# Side-chain replacements in a minibinder against a Listeria protein adenylyltransferase

The target was a protein adenylyltransferase from Listeria.

Target sequence: MSDKLLSLKNKEIKSERYANHLLDIHRIIFQDIYEWAGELRNVEMTKGVTNFLPSYSLPNAFIDFDSQLRVIYKRRSSASNEWLNLLAKLSLDINFAHPFREGNGRAGREFIRQVASLFGYDLNIGRSHELYMQACIEDDIKLMGQVIEKEIRRMD

Starting minibinder sequence: MKILELDKQQAAEAADLLADYLGVDDEKEIFKLKQKAMDSIEEYISKNGKISFKLAEEILEKILNQ

Here is the predicted structure of the unmutated complex.
């Protein structure tokens, strides 16, 4: 991960618009690849036979992500199943929102890593590759919670 | 042991995930690896409808070892 991504880890979750950090992450990862890096899509996209979130709903989805982050902060007791399922729901809601034309997985996983790090955890949510993909495909909060439980570690 | 079958969009996400973990520490090289893998993956899907996660992984690993 680049030094620029590491510098973003110091942003505070107290910001009313912390979810916009996802745009900054995407821009940093893809700025030399896509001219639209860090920009929300304005096209509709499919997930198999269904659709991802309508593009006009993306700003409201980001407001909802911030609401979820406030709940995650409020209920930050160590490693409870409820708390892990809150992270799982956030991860899956970002996946469903699919806010960019490309690179959603990369940006989303880094966002979740940075969120977990604010609470003193190291979380490589995609390390169990196939199980993670299954949870995303099935939109399964309990399965994603199991992925997180397997992969989350306390930082030294 | 279930076989996870992927459509084109899911295979693109799987390739992105696998390139991130298998690949180099360089976003341009990760992107190139994904693009090369998707050429083969899309050809397979055009003939077979879907691709297993395991086969997608094998394709990326083969490209890395060339």
């Amino acid at each position: 991960m680049s030094d620029k991504l590491l510098s973003l880890k110091n942003k505070e979750i107290k910001s009313e618009r912390y979810a916009n950090h996802l745009l900054d992450i995407h821009r940093i990862i893809f700025q030399d690849i896509y001219e639209w890096a860090g920009e929300l899509r304005n096209v509709e996209m499919t997930k198999g036979v269904t659709n991802f979130l309508p593009s006009y709903s993306l700003p409201n989805a980001f407001i909802d992500f911030d609401s979820q982050l406030r709940v995650i902060y409020k209920r930050r007791s160590s490693a409870s199943n409820e708390w892990l399922n809150l992270l799982a729901k956030l991860s899956l809601d970002i996946n469903f929102a699919h806010p960019f034309r490309e690179g959603n997985g990369r940006a989303g996983r880094e966002f979740i890593r940075q969120v977990a790090s604010l609470f003193g955890y190291d979380l490589n949510i995609g390390r169990s590759h196939e199980l993670y993909m299954q949870a995303c495909i099935e939109d399964d909060i309990k399965l994603m919670g199991q992925v997180i439980e397997k992969e989350i570690r306390r930082m030294d | 042991m279930k076989i996870l079958e992927l459509d084109k969009q899911q295979a693109a996400e799987a390739a992105d995930l696998l390139a991130d973990y298998l690949g180099v520490d360089d976003e341009k090289e990760i992107f190139k690896l994904k693009q090369k893998a998707m050429d083969s993956i899309e050809e397979y899907i055009s003939k077979n409808g879907k691709i297993s996660f395991k086969l997608a992984e094998e394709i990326l690993e083969k490209i890395l070892n060339q």

Every structure and effect described here came from computational prediction, and none was measured.

## 1. Y21D

Y21, in the binder's first helix, lay against the target's N124, G126, R127 and H129, with hydrogen bonds to N124 and the R127 backbone. Replacing it with aspartate was predicted to be harmless, and the starting design remained the template, the best design so far and the basis for the next variant.

D21 lost the ring's contacts but formed a hydrogen bond to the target's H129, which may have compensated. Elsewhere, the binder's D20 gained a salt bridge to the target's R109, while its K34 lost one to the target's E102.

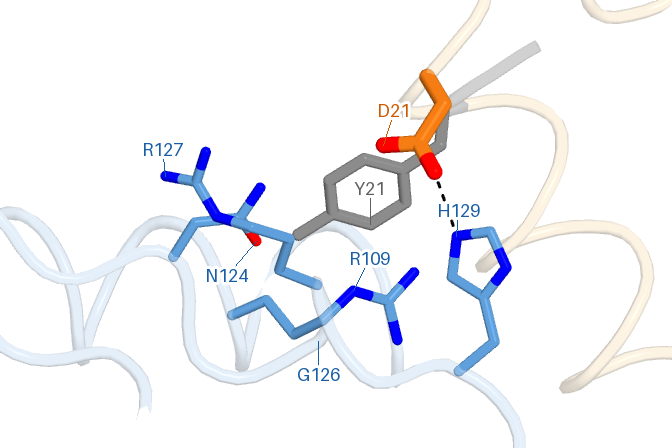
Y21D among the target's R109, N124, G126, R127 and H129, with the old side chain gray, the new one orange and target residues blue. In every panel, a dashed line is a polar contact in that particular model; some don't hold up in repeat predictions, and the text doesn't count them.

## 2. E27L and F53D

In the binder's second helix, E27 touched the target's I29 and formed a salt bridge with R106. In its third helix, F53 rested on the target's H129, E130 and M133. The predicted effect of E27L with F53D was strongly negative.

The variant could not be placed reliably on the target. Aspartate at 53 would remove a hydrophobic ring and bring a negative charge near the target's E130, a plausible cause, although the two replacements could not be judged separately.

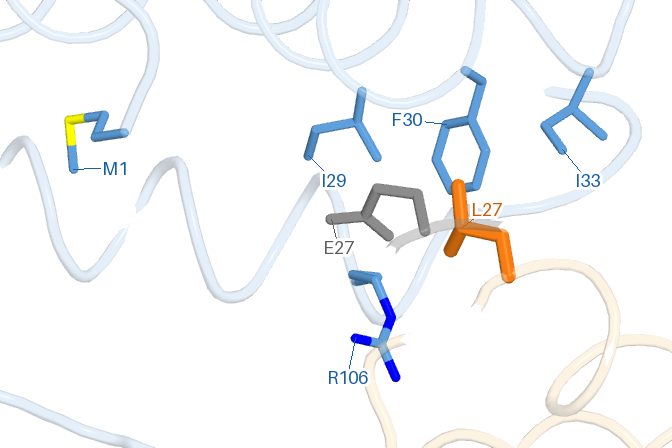
E27L with the target's I29, F30, I33 and R106.

## 3. L17S

The binder's L17, in helix 1, was nestled among the target's R109, G126, H129, Y132 and M133. With serine in its place, computed binding went down sharply.

S17 reached only Y132. A small polar side chain probably left empty the space that leucine had filled, and new polar contacts from the binder's D16 and D20 to the target's R109 did not make up for it.

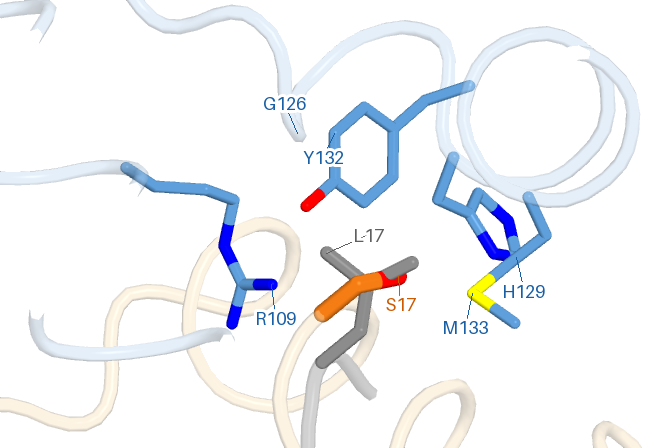
L17S with the target's R109, G126, H129, Y132 and M133.

## 4. E13L and E57Y

This variant combined E13L in helix 1, where glutamate leaned on the target's M133, with E57Y in helix 3, where glutamate only grazed the target's H129. It was expected to be a much weaker binder.

L13 still met M133 and Y57 still grazed H129, but the binder shifted on the target. These contacts did not explain the loss or show which replacement caused it.

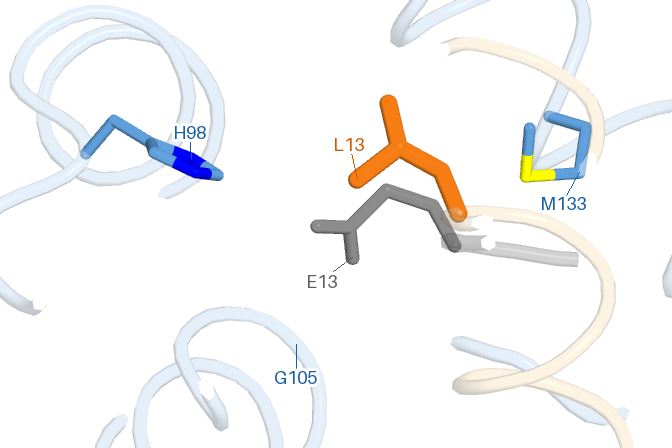
E13L with the target's H98, G105 and M133.

## 5. F31I and K34R

Both replacements fell in the binder's second helix, where F31 contacted the target's I33 and Y34, and K34 paired with the target's E102. Together, F31I and K34R were predicted to be helpful, and this variant became the template.

I31 kept the contact with I33 and exchanged Y34 for the target's F30, while R34 preserved the salt bridge. The binder's K28 also settled against the target's I33, and its D20 gained a salt bridge to the target's R109. The compact isoleucine may have let the helix fit this hydrophobic patch better, but neither replacement could be credited alone.

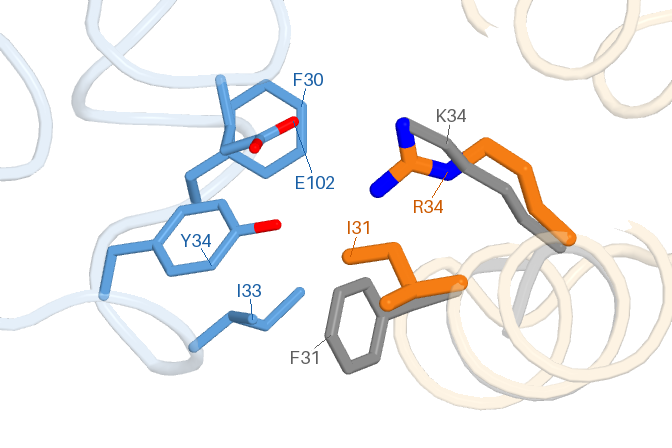
F31I and K34R with the target's F30, I33, Y34 and E102.

## 6. L17Y

Here tyrosine replaced the binder's L17, which was enclosed by the target's R109, G126, H129, Y132 and M133. The change was predicted to be very harmful.

No dependable bound arrangement emerged. The long, rigid ring was probably too large for the site. Taken with the serine result, this suggested that size mattered in both directions.

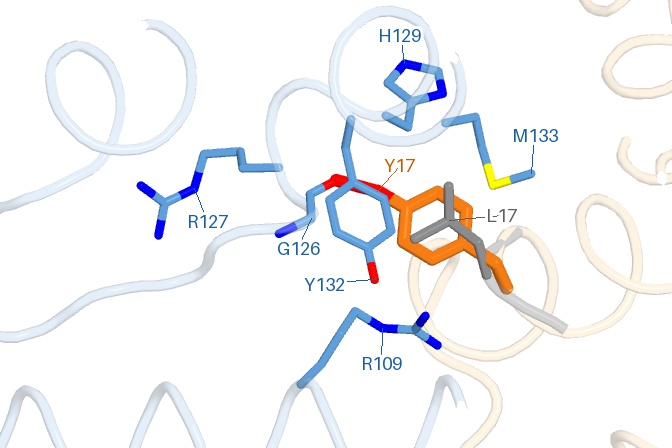
L17Y with the target's R109, G126, R127, H129, Y132 and M133.

## 7. A14V

The binder's A14 pointed its methyl group from helix 1 at the target's M133. Valine at this position had a large negative predicted effect.

V14 still touched M133. The binder's L4 lost contact with the target's E130, and its E27 gained one with the target's I33. Valine branches close to the backbone, so it may have crowded a tight spot, and it is also less favorable in a helix than alanine.

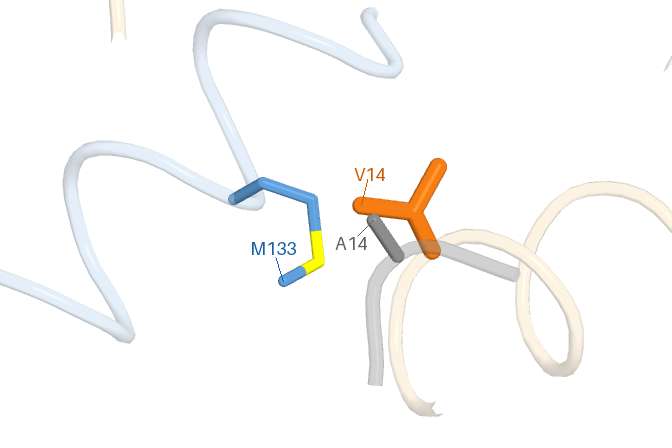
A14V beside the target's M133.

## 8. Q10K and E13Q

In helix 1, Q10 lay against the target's I137, while E13 in this template only brushed the target's F52, H98 and M133. Computed binding fell steeply with Q10K and E13Q.

The model found no convincing placement for the variant. Both replacements made this part of the helix more positive, which might have been unfavorable near the target's basic residues, but there were no contacts to support that idea or to separate the two.

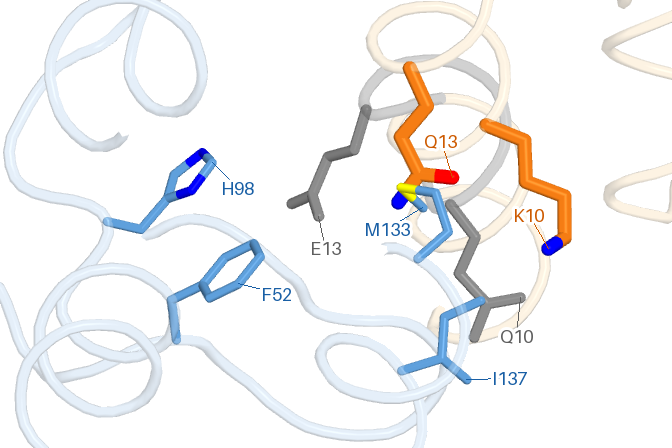
Q10K and E13Q laid onto the template's pose, with the target's F52, H98, M133 and I137.

## 9. Q9D and K54S

Q9, in helix 1, touched the target's F52, and K54, in helix 3, had no persistent target contact in this template. Q9D with K54S left computed binding about level, so neither was carried forward.

D9 instead met the target's K47 and hydrogen-bonded to the G48 backbone, while S54 stayed free of lasting contacts. The binder's L17 lost touch with the target's G126. The new polar interaction may have offset what was given up.

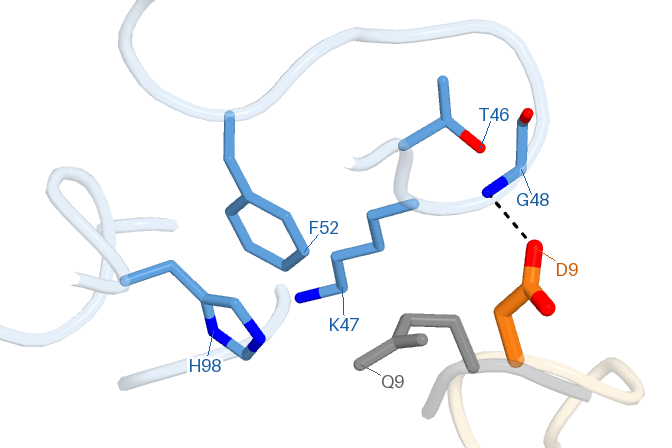
Q9D with the target's T46, K47, G48, F52 and H98.

## 10. E27I

E27, the helix 2 residue that touched the target's I29 and paired with R106, was replaced by isoleucine. The variant was expected to be a stronger binder and became the template, retaining I31 and R34.

I27 gave up the salt bridge but fitted against the target's I29, F30, I33 and R106. Covering this largely hydrophobic patch was probably worth more than the ion pair, especially as the binder's D20 still offered R106 a negative charge.

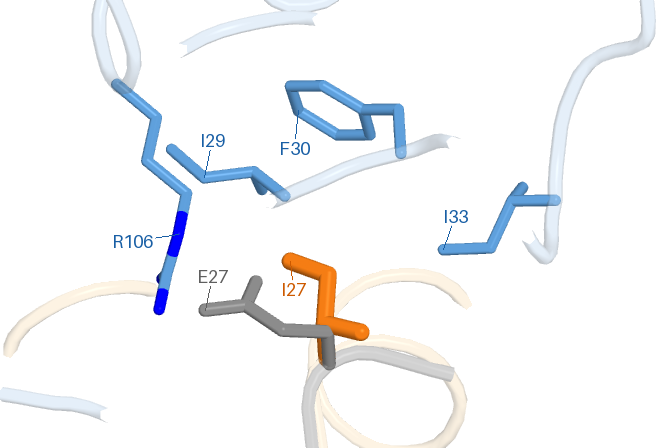
E27I with the target's I29, F30, I33 and R106.

## 11. M1S

The binder's M1, at the tip of its N-terminal loop, made only glancing contact with the target's Q134. The predicted effect of serine there was negligible, and the template was kept.

S1 had no lasting partner on the target. The methionine had apparently contributed little.

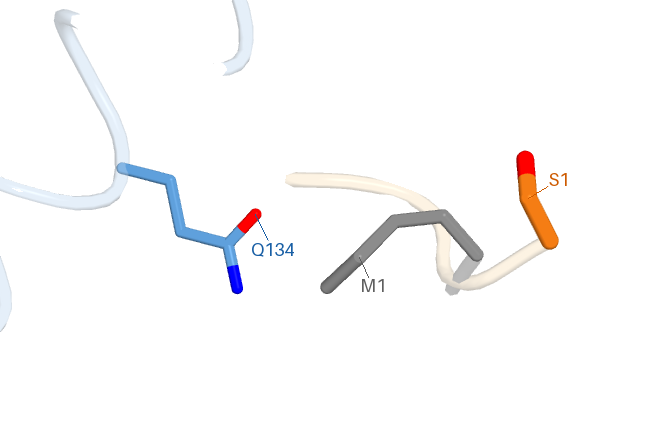
M1S near the target's Q134.

## 12. K2R and L4P

In the same loop, K2 skimmed the target's E130, and L4 lay across the target's E130, M133, Q134 and I137. The pair K2R and L4P was predicted to be harmful.

R2 merely brushed Q134, and P4 kept only I137, with the binder's I3 moving onto M133, Q134 and I137. Further away, the binder's F53 lost contact with the target's M133, its Y21 lost the hydrogen bond to the target's R127 backbone, and its D20 lost the salt bridge to the target's R109. Proline's short side chain and constrained backbone may have reshaped the loop, though K2R could have contributed.

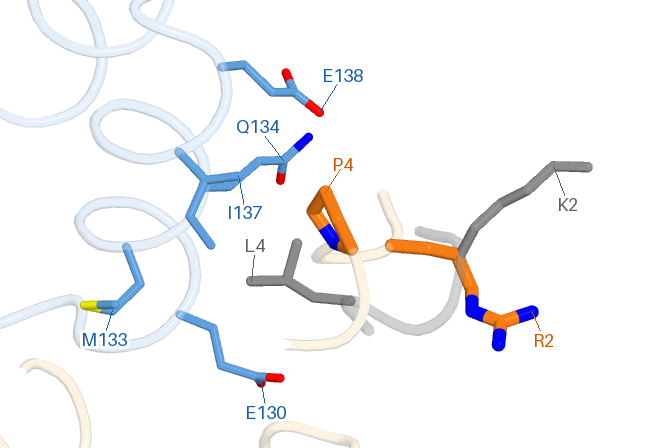
K2R and L4P with the target's E130, M133, Q134, I137 and E138.

## 13. L17E and Y21S

These replacements lay a turn apart in helix 1. L17 filled the site between the target's R109, G126, H129, Y132 and M133, and Y21 covered the neighboring target loop, hydrogen-bonding to N124 and the R127 backbone. With L17E and Y21S, computed binding dropped a long way.

E17 kept most of leucine's neighbors and hydrogen-bonded to H129, but lost M133. S21 hardly reached H129 and made neither of tyrosine's hydrogen bonds. Burying a charge at 17 and uncovering the loop could both have been costly.

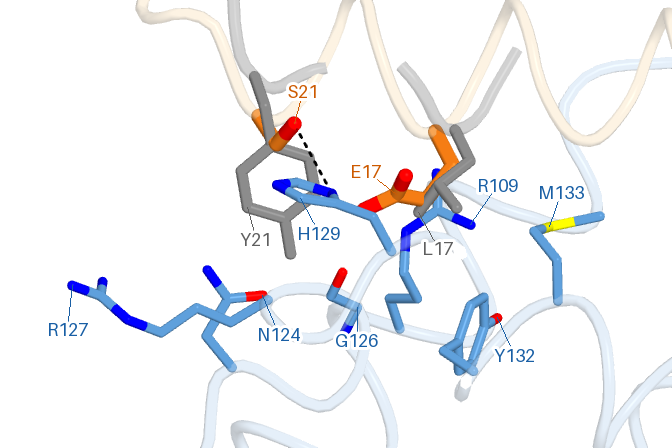
L17E and Y21S with the target's R109, N124, G126, R127, H129, Y132 and M133.

## 14. I27W and F53E

The binder's I27 sat against the target's I29, F30, I33 and R106, and its F53 against the target's H129, E130 and M133. A far weaker binder was expected from I27W with F53E.

The variant's position on the target was too uncertain to interpret. Tryptophan may have been too bulky, and glutamate, like the earlier aspartate, would put an acid near the target's E130. Because both variants at 53 also altered 27, the blame remained unresolved.

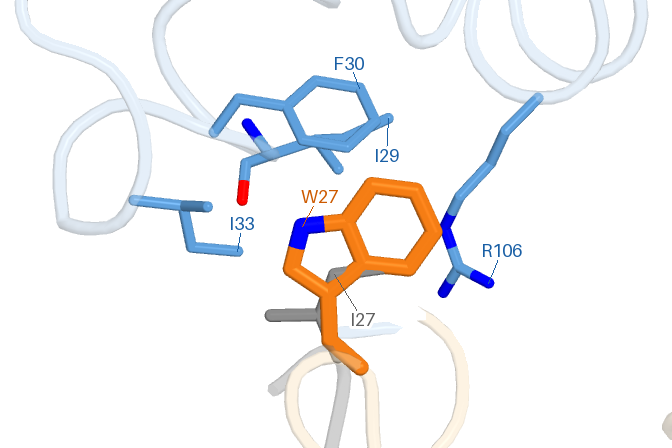
I27W laid onto the template's pose, with the target's I29, F30, I33 and R106.

## 15. Y21F

Y21F removed only the hydroxyl from the binder's tyrosine, which hydrogen-bonded to the target's N124 and R127 backbone. The predicted effect was negative.

F21 still lay against the target's N124, G126, R127 and H129, but both hydrogen bonds were gone. The binder's D16 gained salt bridges to the target's R106 and R109, while its D20 lost the one to R109. Since aspartate at 21 had been tolerated on an earlier template and had made its own hydrogen bond, polar bonding seemed to matter more here than the ring.

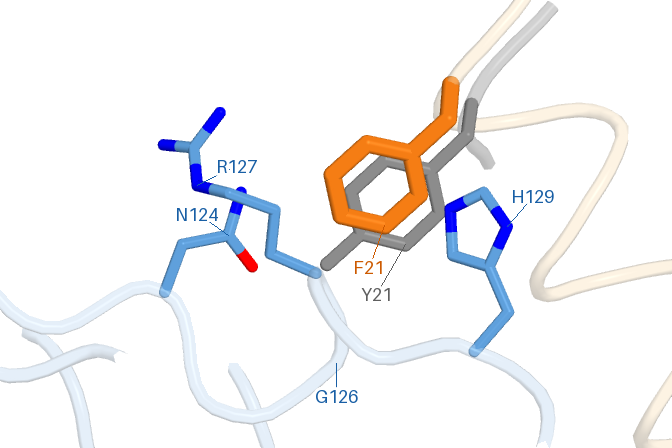
Y21F with the target's N124, G126, R127 and H129.

## 16. E5M

The binder's E5, in the N-terminal loop, had no regular contact with the target. Methionine there was predicted to be harmless but no improvement, so the template stood.

M5 found no partner either. A hydrophobic side chain presumably offered nothing without a target surface to cover.

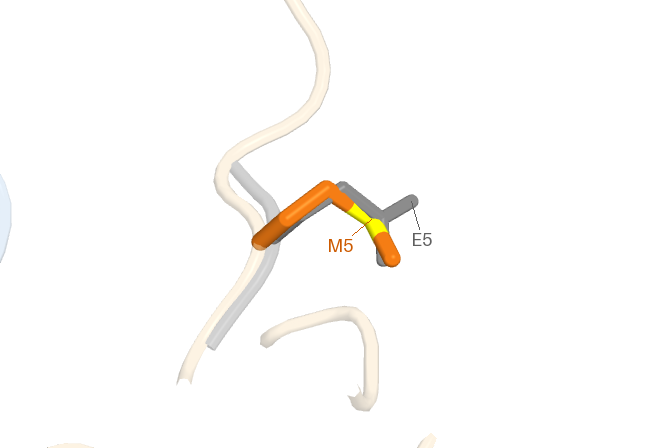
E5M, with no target residue close enough to be drawn.

## 17. Q9M

Methionine replaced the binder's Q9, the helix 1 residue resting on the target's F52. Computed binding went down.

M9 kept F52 and added the target's K47. As with Y21F, the binder's D16 paired with the target's R106 and R109 while its D20 let go of R109. The contacts gave no clear cause, although the tolerance of aspartate in variant 9 hinted that a polar residue suited this position.

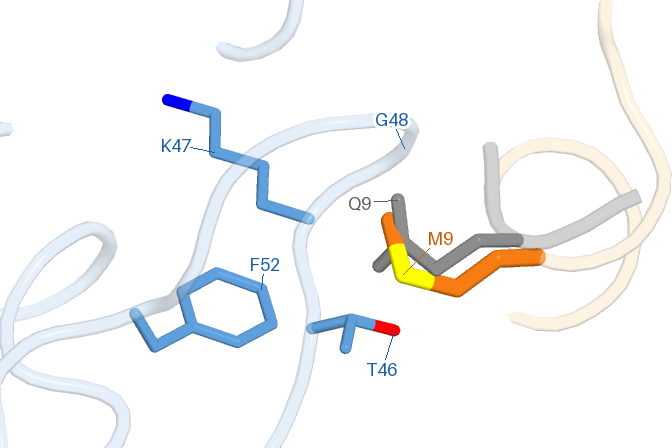
Q9M with the target's T46, K47, G48 and F52.

## What this target wants from a binder

The best design was variant 10, carrying E27I, F31I and K34R. It was expected to be a stronger binder than the starting design, and its interface was predicted with confidence.

Final sequence: MKILELDKQQAAEAADLLADYLGVDDIKEIIKLRQKAMDSIEEYISKNGKISFKLAEEILEKILNQ

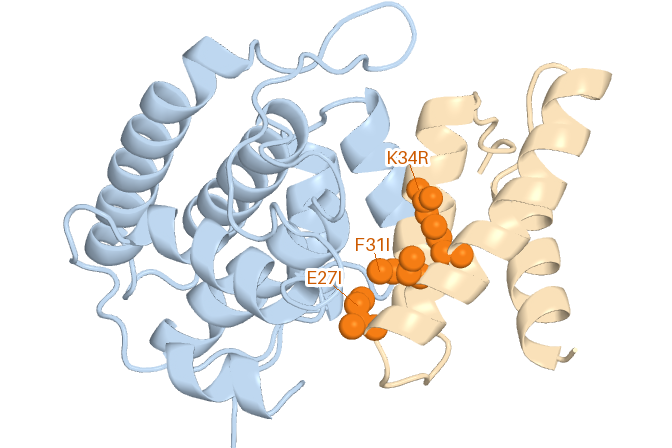
The final complex, with the target pale blue, the binder pale orange and the side chains that differ from the start as orange spheres.

The predictions favored a close fit around the target's H129, Y132 and M133. The binder needed leucine at 17 in preference to a small polar or large aromatic residue, and alanine at 14 in preference to valine. L4 and F53 extended this hydrophobic contact and appeared worth keeping, though both were changed only in pairs. Position 21 favored a side chain that hydrogen-bonded to the target, and position 9 appeared to prefer a polar one.

The predicted gains came from helix 2, facing the target's I29, F30 and I33. Isoleucine was favored over glutamate at 27, and I31 helped in combination with R34, although R34's salt bridge was not evident in the final model. There, the binder's D20 paired with the target's R106 and R109, and its K54 with the target's E130.

The predictions argued against added bulk at the binder's 14 and 17 and against removing the hydroxyl at 21. With less certainty, they also disfavored acids at 17 or 53, proline at 4 and the paired replacements involving E13. Changes at the peripheral positions 1 and 5 brought no predicted benefit.